# A minibinder at a strand and helix of a methyltransferase domain

A glutamate projects from a helix beside a β-strand, placing a negative charge next to a stretch of backbone open to pairing. This site belongs to the target, a methyltransferase type 11 domain-containing protein from Pseudomonadota.

Target sequence: MSVRKNIVSSWTQSLSRGQQPDHADLRDHLLIVHRDHPGFTESCAMRCRDKSGRNSYEVLADVVDPARVSRVLDLACGSGALLEICNRRCGPNAELTGVDMSAEELALAEQRGLHPTTKLYEGISQDLNFIVDGSFDVVLCHWALTLMDQVSGVLGEVKRVLKPDGVFAAVVDGDPATAPGYSEIHELIYNVVRREQPRFGEIDLGDPRVRTGQALKQLAAKSFEGAQVDIEPLVFDLHAFPDVLAREAAGFFYASFMLSPPAHCQMLKELEALFAEQRQADRSRFALPVNRLVIRQ

Starting binder, 81 residues: VSVRQVYTVPLSASPGLIERIFDALRELGLEPLDATDEGPDDRIHIRVKWDVRPATEEEQARIDRIQRAALDVVRELARAA

Here is the predicted structure of the unmutated complex.
Amino acid sequence: MSVRKNIVSSWTQSLSRGQQPDHADLRDHLLIVHRDHPGFTESCAMRCRDKSGRNSYEVLADVVDPARVSRVLDLACGSGALLEICNRRCGPNAELTGVDMSAEELALAEQRGLHPTTKLYEGISQDLNFIVDGSFDVVLCHWALTLMDQVSGVLGEVKRVLKPDGVFAAVVDGDPATAPGYSEIHELIYNVVRREQPRFGEIDLGDPRVRTGQALKQLAAKSFEGAQVDIEPLVFDLHAFPDVLAREAAGFFYASFMLSPPAHCQMLKELEALFAEQRQADRSRFALPVNRLVIRQ
Amino acid sequence: VSVRQVYTVPLSASPGLIERIFDALRELGLEPLDATDEGPDDRIHIRVKWDVRPATEEEQARIDRIQRAALDVVRELARAA
């Protein structure tokens, strides 16, 4: 069993020196987290389901019509979970392309049984200069917009690469008030991280307009003038024993990778205790608030 | 920018067949990285990469031609074995 490693990045080094990390530091940190823990968000995202039984990847894949031939782009495709779902759902009707900045995530995507025509690009969503205008019927983005700098530029690139009648769909964090217990879990994790990194969370990297449905809708409407912009609030649940939920919650948050092994162990104990307080018939609930953005031109 | 793709062949493919496939892919301008059997299927996964220029309609057409040729040559060599 491998020992959990502390992440050392230009982000963590800036914090330890009392400096303010910038967007380049965040990008370096994210690359190192994904290098050392490729696919780490997939377990939680796959296991949590909405009231209709779909996970967050499936609610995005539903935008692709399996009966039509479609060119589909997955932005920040990570380990390829969404690509695999699209491949299974649509077969040869979906011509798939993935973009991700992490070589290690793309290596996981390459291990899936995707069609041989699938293209995987090592690149960033802010600069898709390797993609011709009007190339795609659908662009998807699973839970990645929150950490992107220059989100307006990303949406500009999405609009450019989409066909005139194309669709963009994304999932992002939603309103905590729709997911009972989520704020307490989030606060617990961040408080444990701050015991070791007191300045964690002081830097607002990424575009805050992604974090509320109203602001996201306005941003999308400005970037896609005249398009139909829909924001659908969703809640994804996992019901399990408290110790299982503690591990899934801890594994989902980037913040948990800041912790030393002893602090991570303490976080798991505190999370398990928090979930146990709400236990009913030996099971507790971990609920994730999500907004699904769909832009139809 | 690097593009990556994966071709598959039967698990029974010999090292000699794999090397012939690598040579054919190199002739098309692709860089074979490895051939592994670690995927979720009973097939050998041949990973390739190559660099692409900033996109034009001409570069996209070139990419499409190379990818079609690569798929065809892998299938033909695997069938002949």

The binder's first strand pairs with target Leu120 and Glu122, while its Arg4 and Arg47 form salt bridges with that helical glutamate, Glu110. Every structure here, and every gain, loss or lack of change, is estimated by computation rather than measured. Each round mutates the best design so far and is compared with it, and mutations are carried forward only where stated.

## Round 1: W50R

W50R sends computed binding sharply down. Binder Trp50, on the third strand, has no steady target contact, yet the arginine variant cannot be placed reliably. The contacts do not explain this, though replacing a large aromatic group with a charge may disturb the binder's fold.

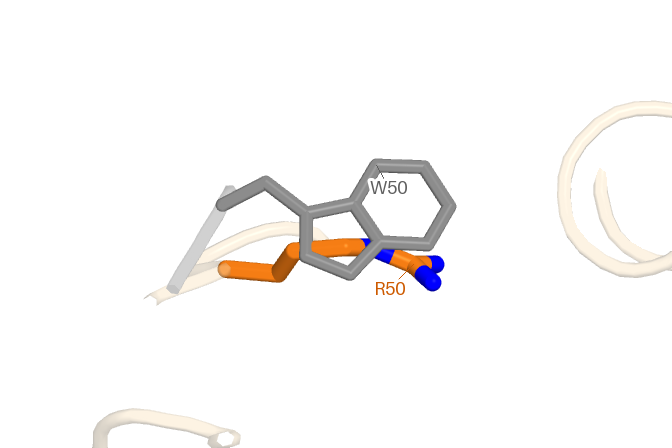
W50R laid onto the earlier pose, old side chain gray and new orange; target residues, blue in close-ups, are too distant to draw here. Only one of the repeated predictions is pictured each time, with dashes for its possible hydrogen bonds; the description keeps to bonds found in a majority of the models.

## Round 2: Q5F

With Q5F, predicted affinity is higher, and the mutation is kept. Binder Gln5 lies against target Lys119 and hydrogen-bonds to the Pro116 backbone. Phenylalanine gives up that bond but stays against the lysine, whose hydrocarbon stem plausibly suits a ring. Binder Gln67 meanwhile gains hydrogen bonds to the backbone of target Pro116 and Thr118, which may compensate.

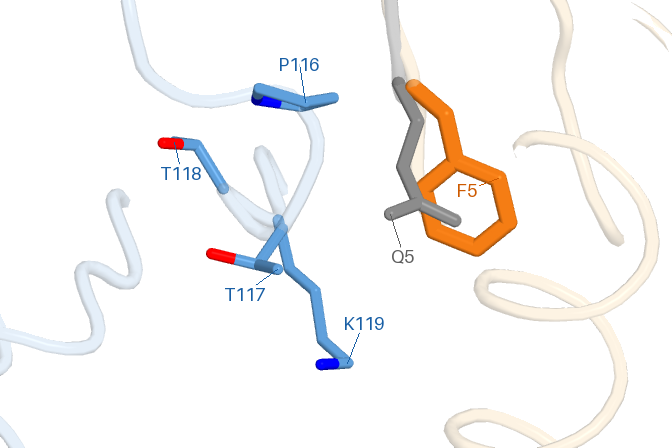
Q5F with target Pro116, Thr117, Thr118 and Lys119.

## Round 3: F5R

F5R ranks far worse. The ring resting on target Lys119 is gone, and no dependable binding geometry emerges. Repulsion between the new arginine and that lysine is a likely cause.

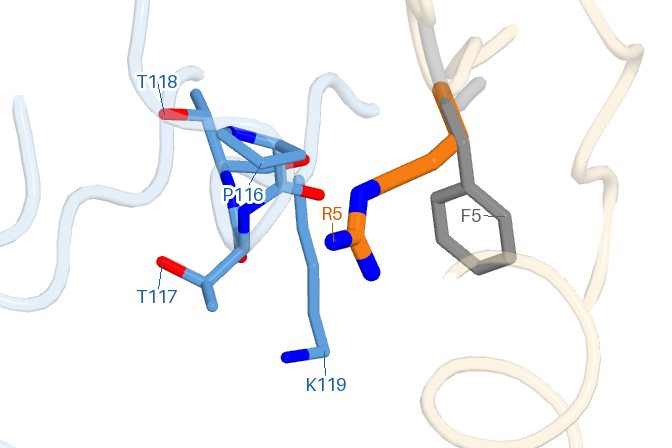
F5R on the earlier pose, with target Pro116 through Lys119.

## Round 4: V1N/P40L

V1N/P40L leaves computed binding about level. Binder Asn1 retains valine's contact with target Phe130 and adds a hydrogen bond to the Glu122 backbone, without evident benefit. Binder loop position 40 only grazes target Gln111, whether as proline or leucine.

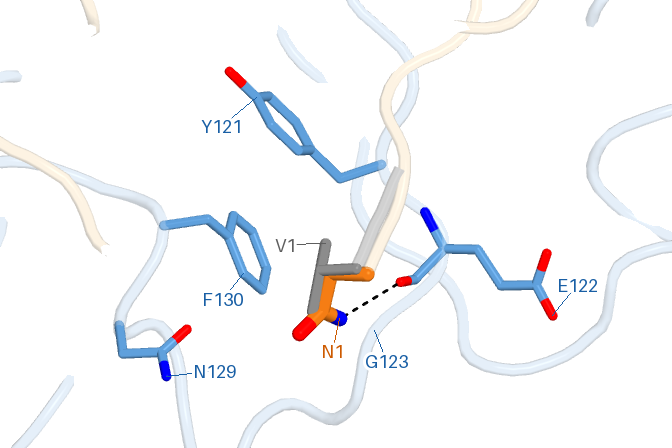
V1N with target Tyr121, Glu122 and Phe130.

## Round 5: V1M/I21L/H45F/V74L

Predicted affinity is much lower for V1M/I21L/H45F/V74L, and its placement is uncertain. Binder His45 touches target Gln111 and hydrogen-bonds to the Glu110 backbone, a bond that a phenylalanine side chain cannot make. However, binder Val1 also contacts the target, and the helical positions 21 and 74 could affect folding, so no single mutation can be blamed.

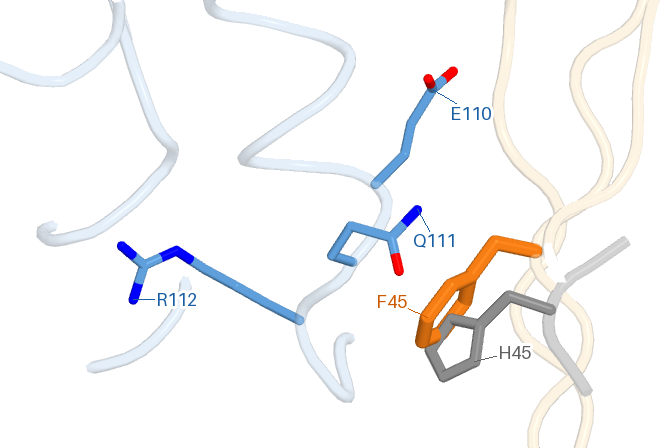
H45F on the earlier pose, with target Glu110, Gln111 and Arg112.

## Round 6: R4A/H45Y

R4A/H45Y ranks worse. Binder Ala4 preserves backbone pairing with target Leu120 but loses arginine's salt bridges to Glu110 and Glu122. Binder Tyr45 meets target Gln111 and Gly113 but lacks histidine's bond to the Glu110 backbone. Either polar loss could contribute.

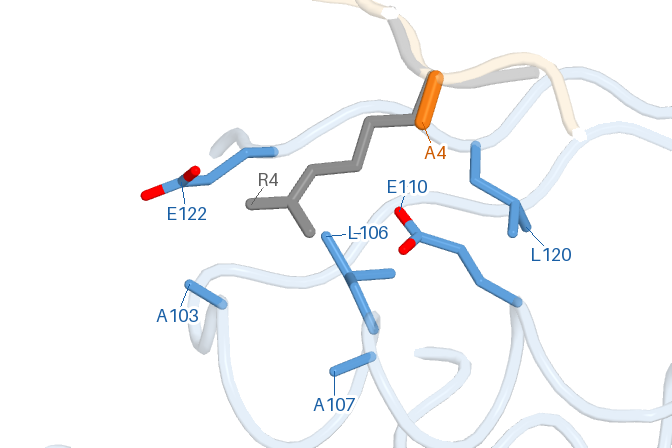
R4A with target Leu106, Glu110, Leu120 and Glu122.

## Round 7: A81S

A81S makes little difference to predicted affinity. The binder's last residue has no lasting contact with the target in either form.

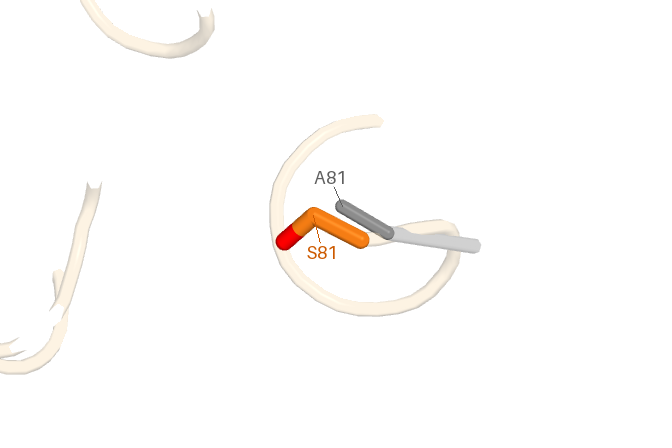
A81S, with no target residue near enough to draw.

## Round 8: D37S/P54S

Computed binding goes up with D37S/P54S, which becomes the best design so far. Binder Pro54 only brushes target Asn129, and neither Asp37 nor the new serines engage the target steadily. Neighboring binder Ala55 actually loses its backbone bond to target Asn129 and its contacts with Ile131 and Val132. The contacts leave this gain unexplained.

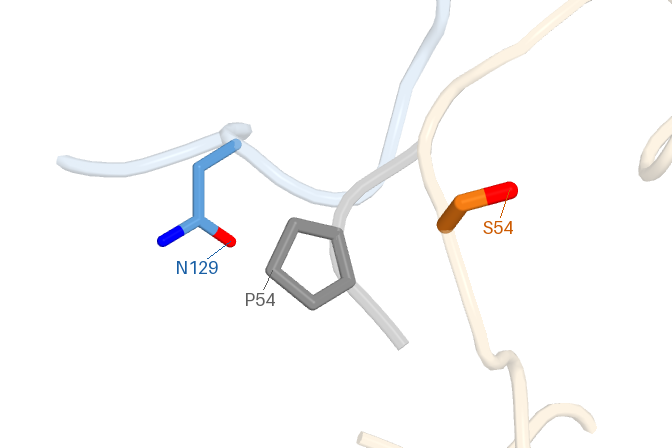
P54S with target Asn129.

## Round 9: R47Y

R47Y lowers predicted affinity greatly. Tyrosine still touches target Glu110 but cannot replace the salt bridge from binder Arg47. Binder Phe5 and Tyr7 also lose contact with target Lys119 and Pro116, respectively, and binder His45 loses its hydrogen bond. The charge pair therefore seems to steady the wider interface.

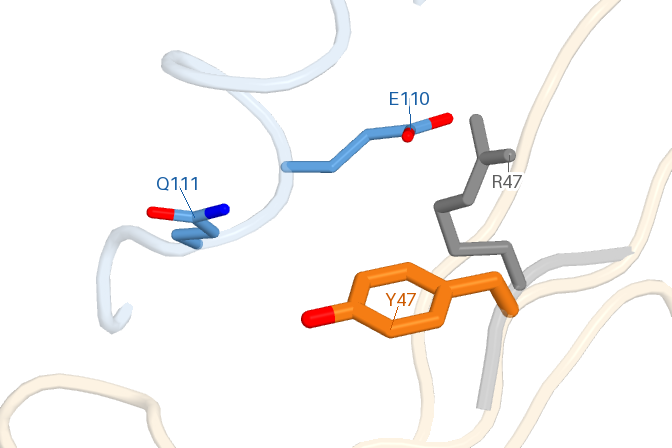
R47Y with target Glu110 and Gln111.

## Round 10: R68Q

R68Q ranks about the same. Neither side chain at this position on the binder's second helix holds a target contact, so its charge appears dispensable.

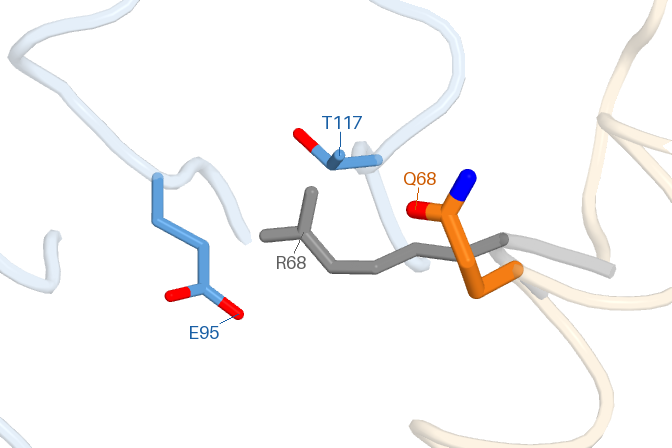
R68Q with target Glu95 and Thr117.

## Round 11: R4Y/F5Y

R4Y/F5Y drives computed binding far down, leaving no trustworthy model of the complex. Binder Tyr4 lacks the charge that bridges target Glu110 and Glu122, while Tyr5 adds a hydroxyl to the ring beside target Lys119. The lost charge is a plausible cause, but the two effects are not separated.

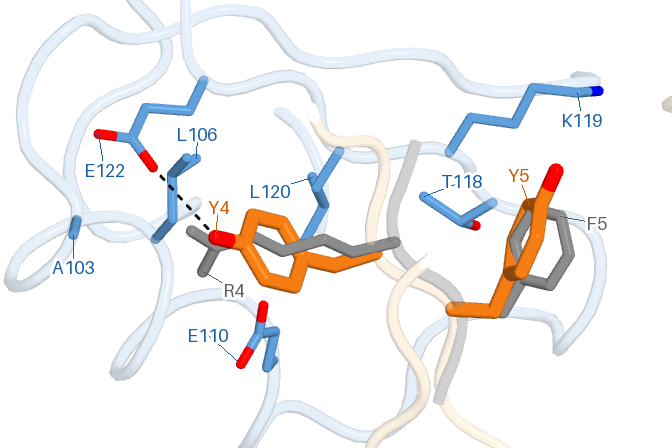
R4Y/F5Y with target Glu110, Lys119, Leu120 and Glu122.

## Round 12: S2N/R4D/G39R/R47I

S2N/R4D/G39R/R47I ranks much worse and finds no convincing position on the target. Binder Ser2 and Gly39 make only marginal contacts beforehand, whereas Arg4 and Arg47 supply the salt bridges to target Glu110. Removing both arginines and adding an acid probably spoils the charge match.

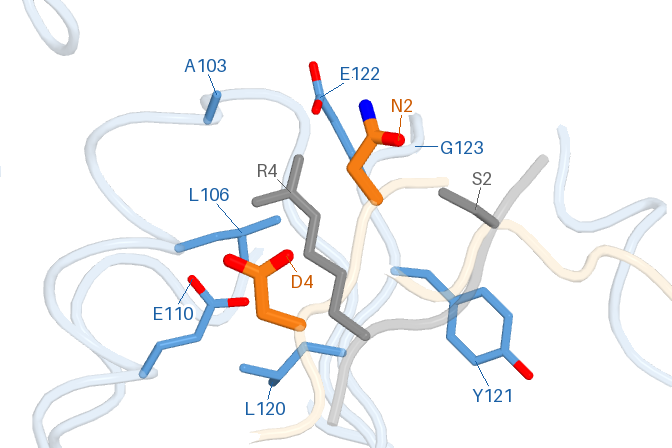
S2N/R4D on the earlier pose, with target Glu110, Leu120, Tyr121 and Glu122.

## Round 13: A55V/Q67L

With A55V/Q67L, predicted affinity is far lower. Binder Val55 keeps alanine's contact with target Phe130 and adds Val132. Binder Leu67 stays against target Lys119 but forfeits glutamine's hydrogen bonds to that residue and to the backbone of Pro116, Thr117 and Thr118. Binder Phe5 and Ile63 also disengage from the lysine. Loss of the amide's network is the likelier cause, although it is not isolated.

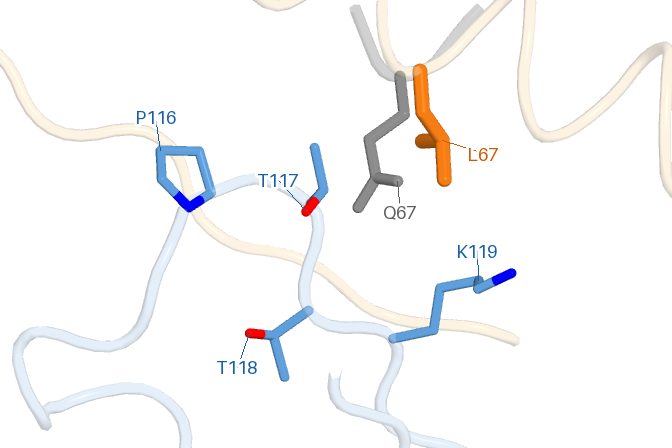
Q67L with target Pro116, Thr117, Thr118 and Lys119.

## Round 14: V3S/F5L/Q60L/L71Y

Computed binding goes steeply down for V3S/F5L/Q60L/L71Y, and the bound arrangement is unresolved. Beforehand, binder Val3 and Phe5 cover target Lys119, Leu71 rests on target Pro116, and Gln60 is peripheral. Shrinking the first two and enlarging Leu71 may disrupt the nonpolar fit, but their individual shares are unknown.

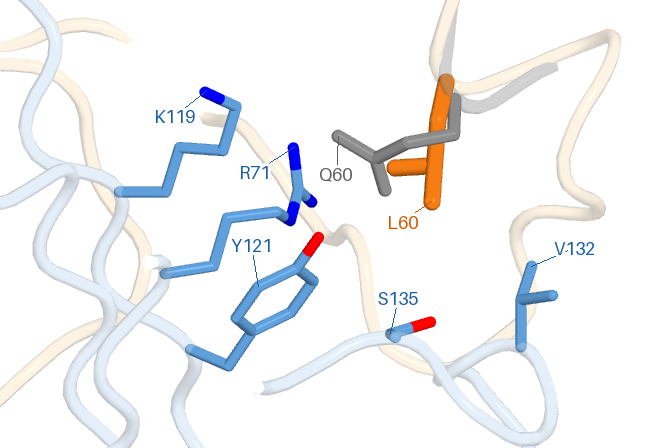
Q60L on the earlier pose, with target Lys119, Tyr121 and Val132.

## Round 15: R4E

R4E ranks far worse, with no reliable docking. This lone mutation puts a negative charge where binder Arg4 bridges target Glu110 and Glu122. It shows that position 4 matters by itself in the predictions, presumably because attraction turns into repulsion.

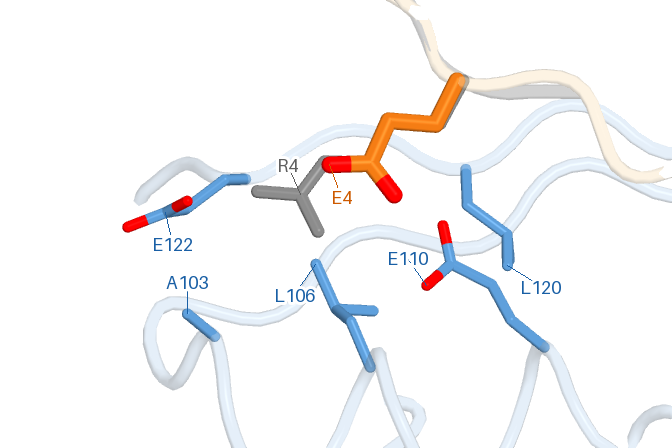
R4E on the earlier pose, with target Leu106, Glu110 and Glu122.

## Round 16: V1I/A55G

Predicted affinity is essentially unchanged by V1I/A55G. Binder Ile1 stays on target Phe130 while trading Tyr121 for Glu122. Binder Gly55 merely skims the target loop where alanine meets Phe130, and binder Glu38 gains a hydrogen bond to target Gln111. These changes may be minor or may cancel.

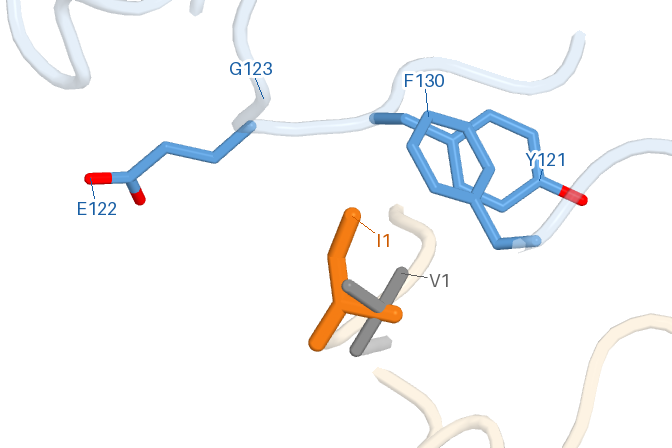
V1I with target Tyr121, Glu122, Gly123 and Phe130.

## Round 17: S2I/S54P/R75E/A81S

S2I/S54P/R75E/A81S ranks better and is carried forward. Where binder Ser2 makes only glancing contact, isoleucine lies against target Glu122 and pairs with its backbone, perhaps because β-branched residues favor strands. Restored binder Pro54 meets target Asn129, and binder Ala55 regains its backbone bond there and its contact with Ile131. Binder Glu75 and Ser81 have no steady target partners. The credit belongs to the group.

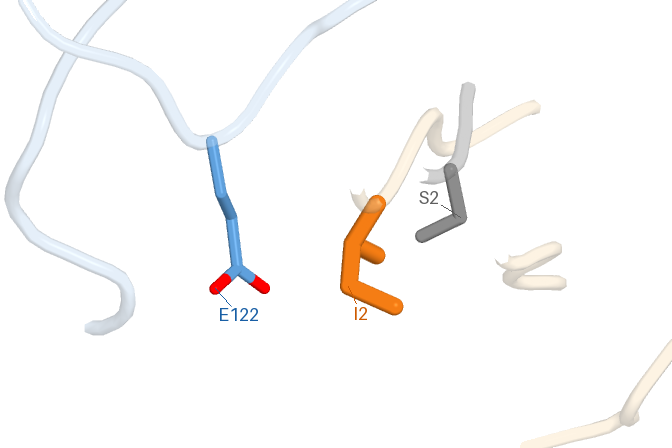
S2I with target Glu122.

## The resulting design

The best design overall comes from round 17. It carries S2I/Q5F/D37S/R75E/A81S relative to the start and ranks far better than that design, with a confidently predicted interface.

Final sequence: VIVRFVYTVPLSASPGLIERIFDALRELGLEPLDATSEGPDDRIHIRVKWDVRPATEEEQARIDRIQRAALDVVEELARAS

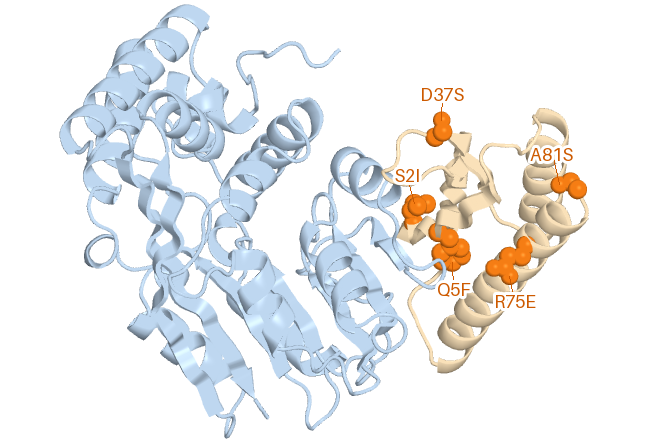
The final complex, target pale blue and binder pale orange, with side chains that differ from the start as orange spheres.

## What this target wants from a binder

The predictions favor a binder strand paired with target Leu120 and Glu122, supported by arginines at binder positions 4 and 47. Both meet target Glu110, and Arg4 also reaches Glu122. Around target Lys119 and Pro116, they favor phenylalanine at binder position 5 and, less certainly, nonpolar Val3 and Leu71. Binder Gln67 and His45 offer hydrogen bonds to the target backbone, and Ile2 appears to suit the paired strand, though the evidence for these three comes from combined mutations.

The predictions disfavor an acid at binder position 4, arginine at 5, tyrosine in place of Arg47, and arginine in place of Trp50, even though that tryptophan makes no steady target contact. Binder positions 1, 40, 68 and 81 tolerate some variation with little change in predicted affinity.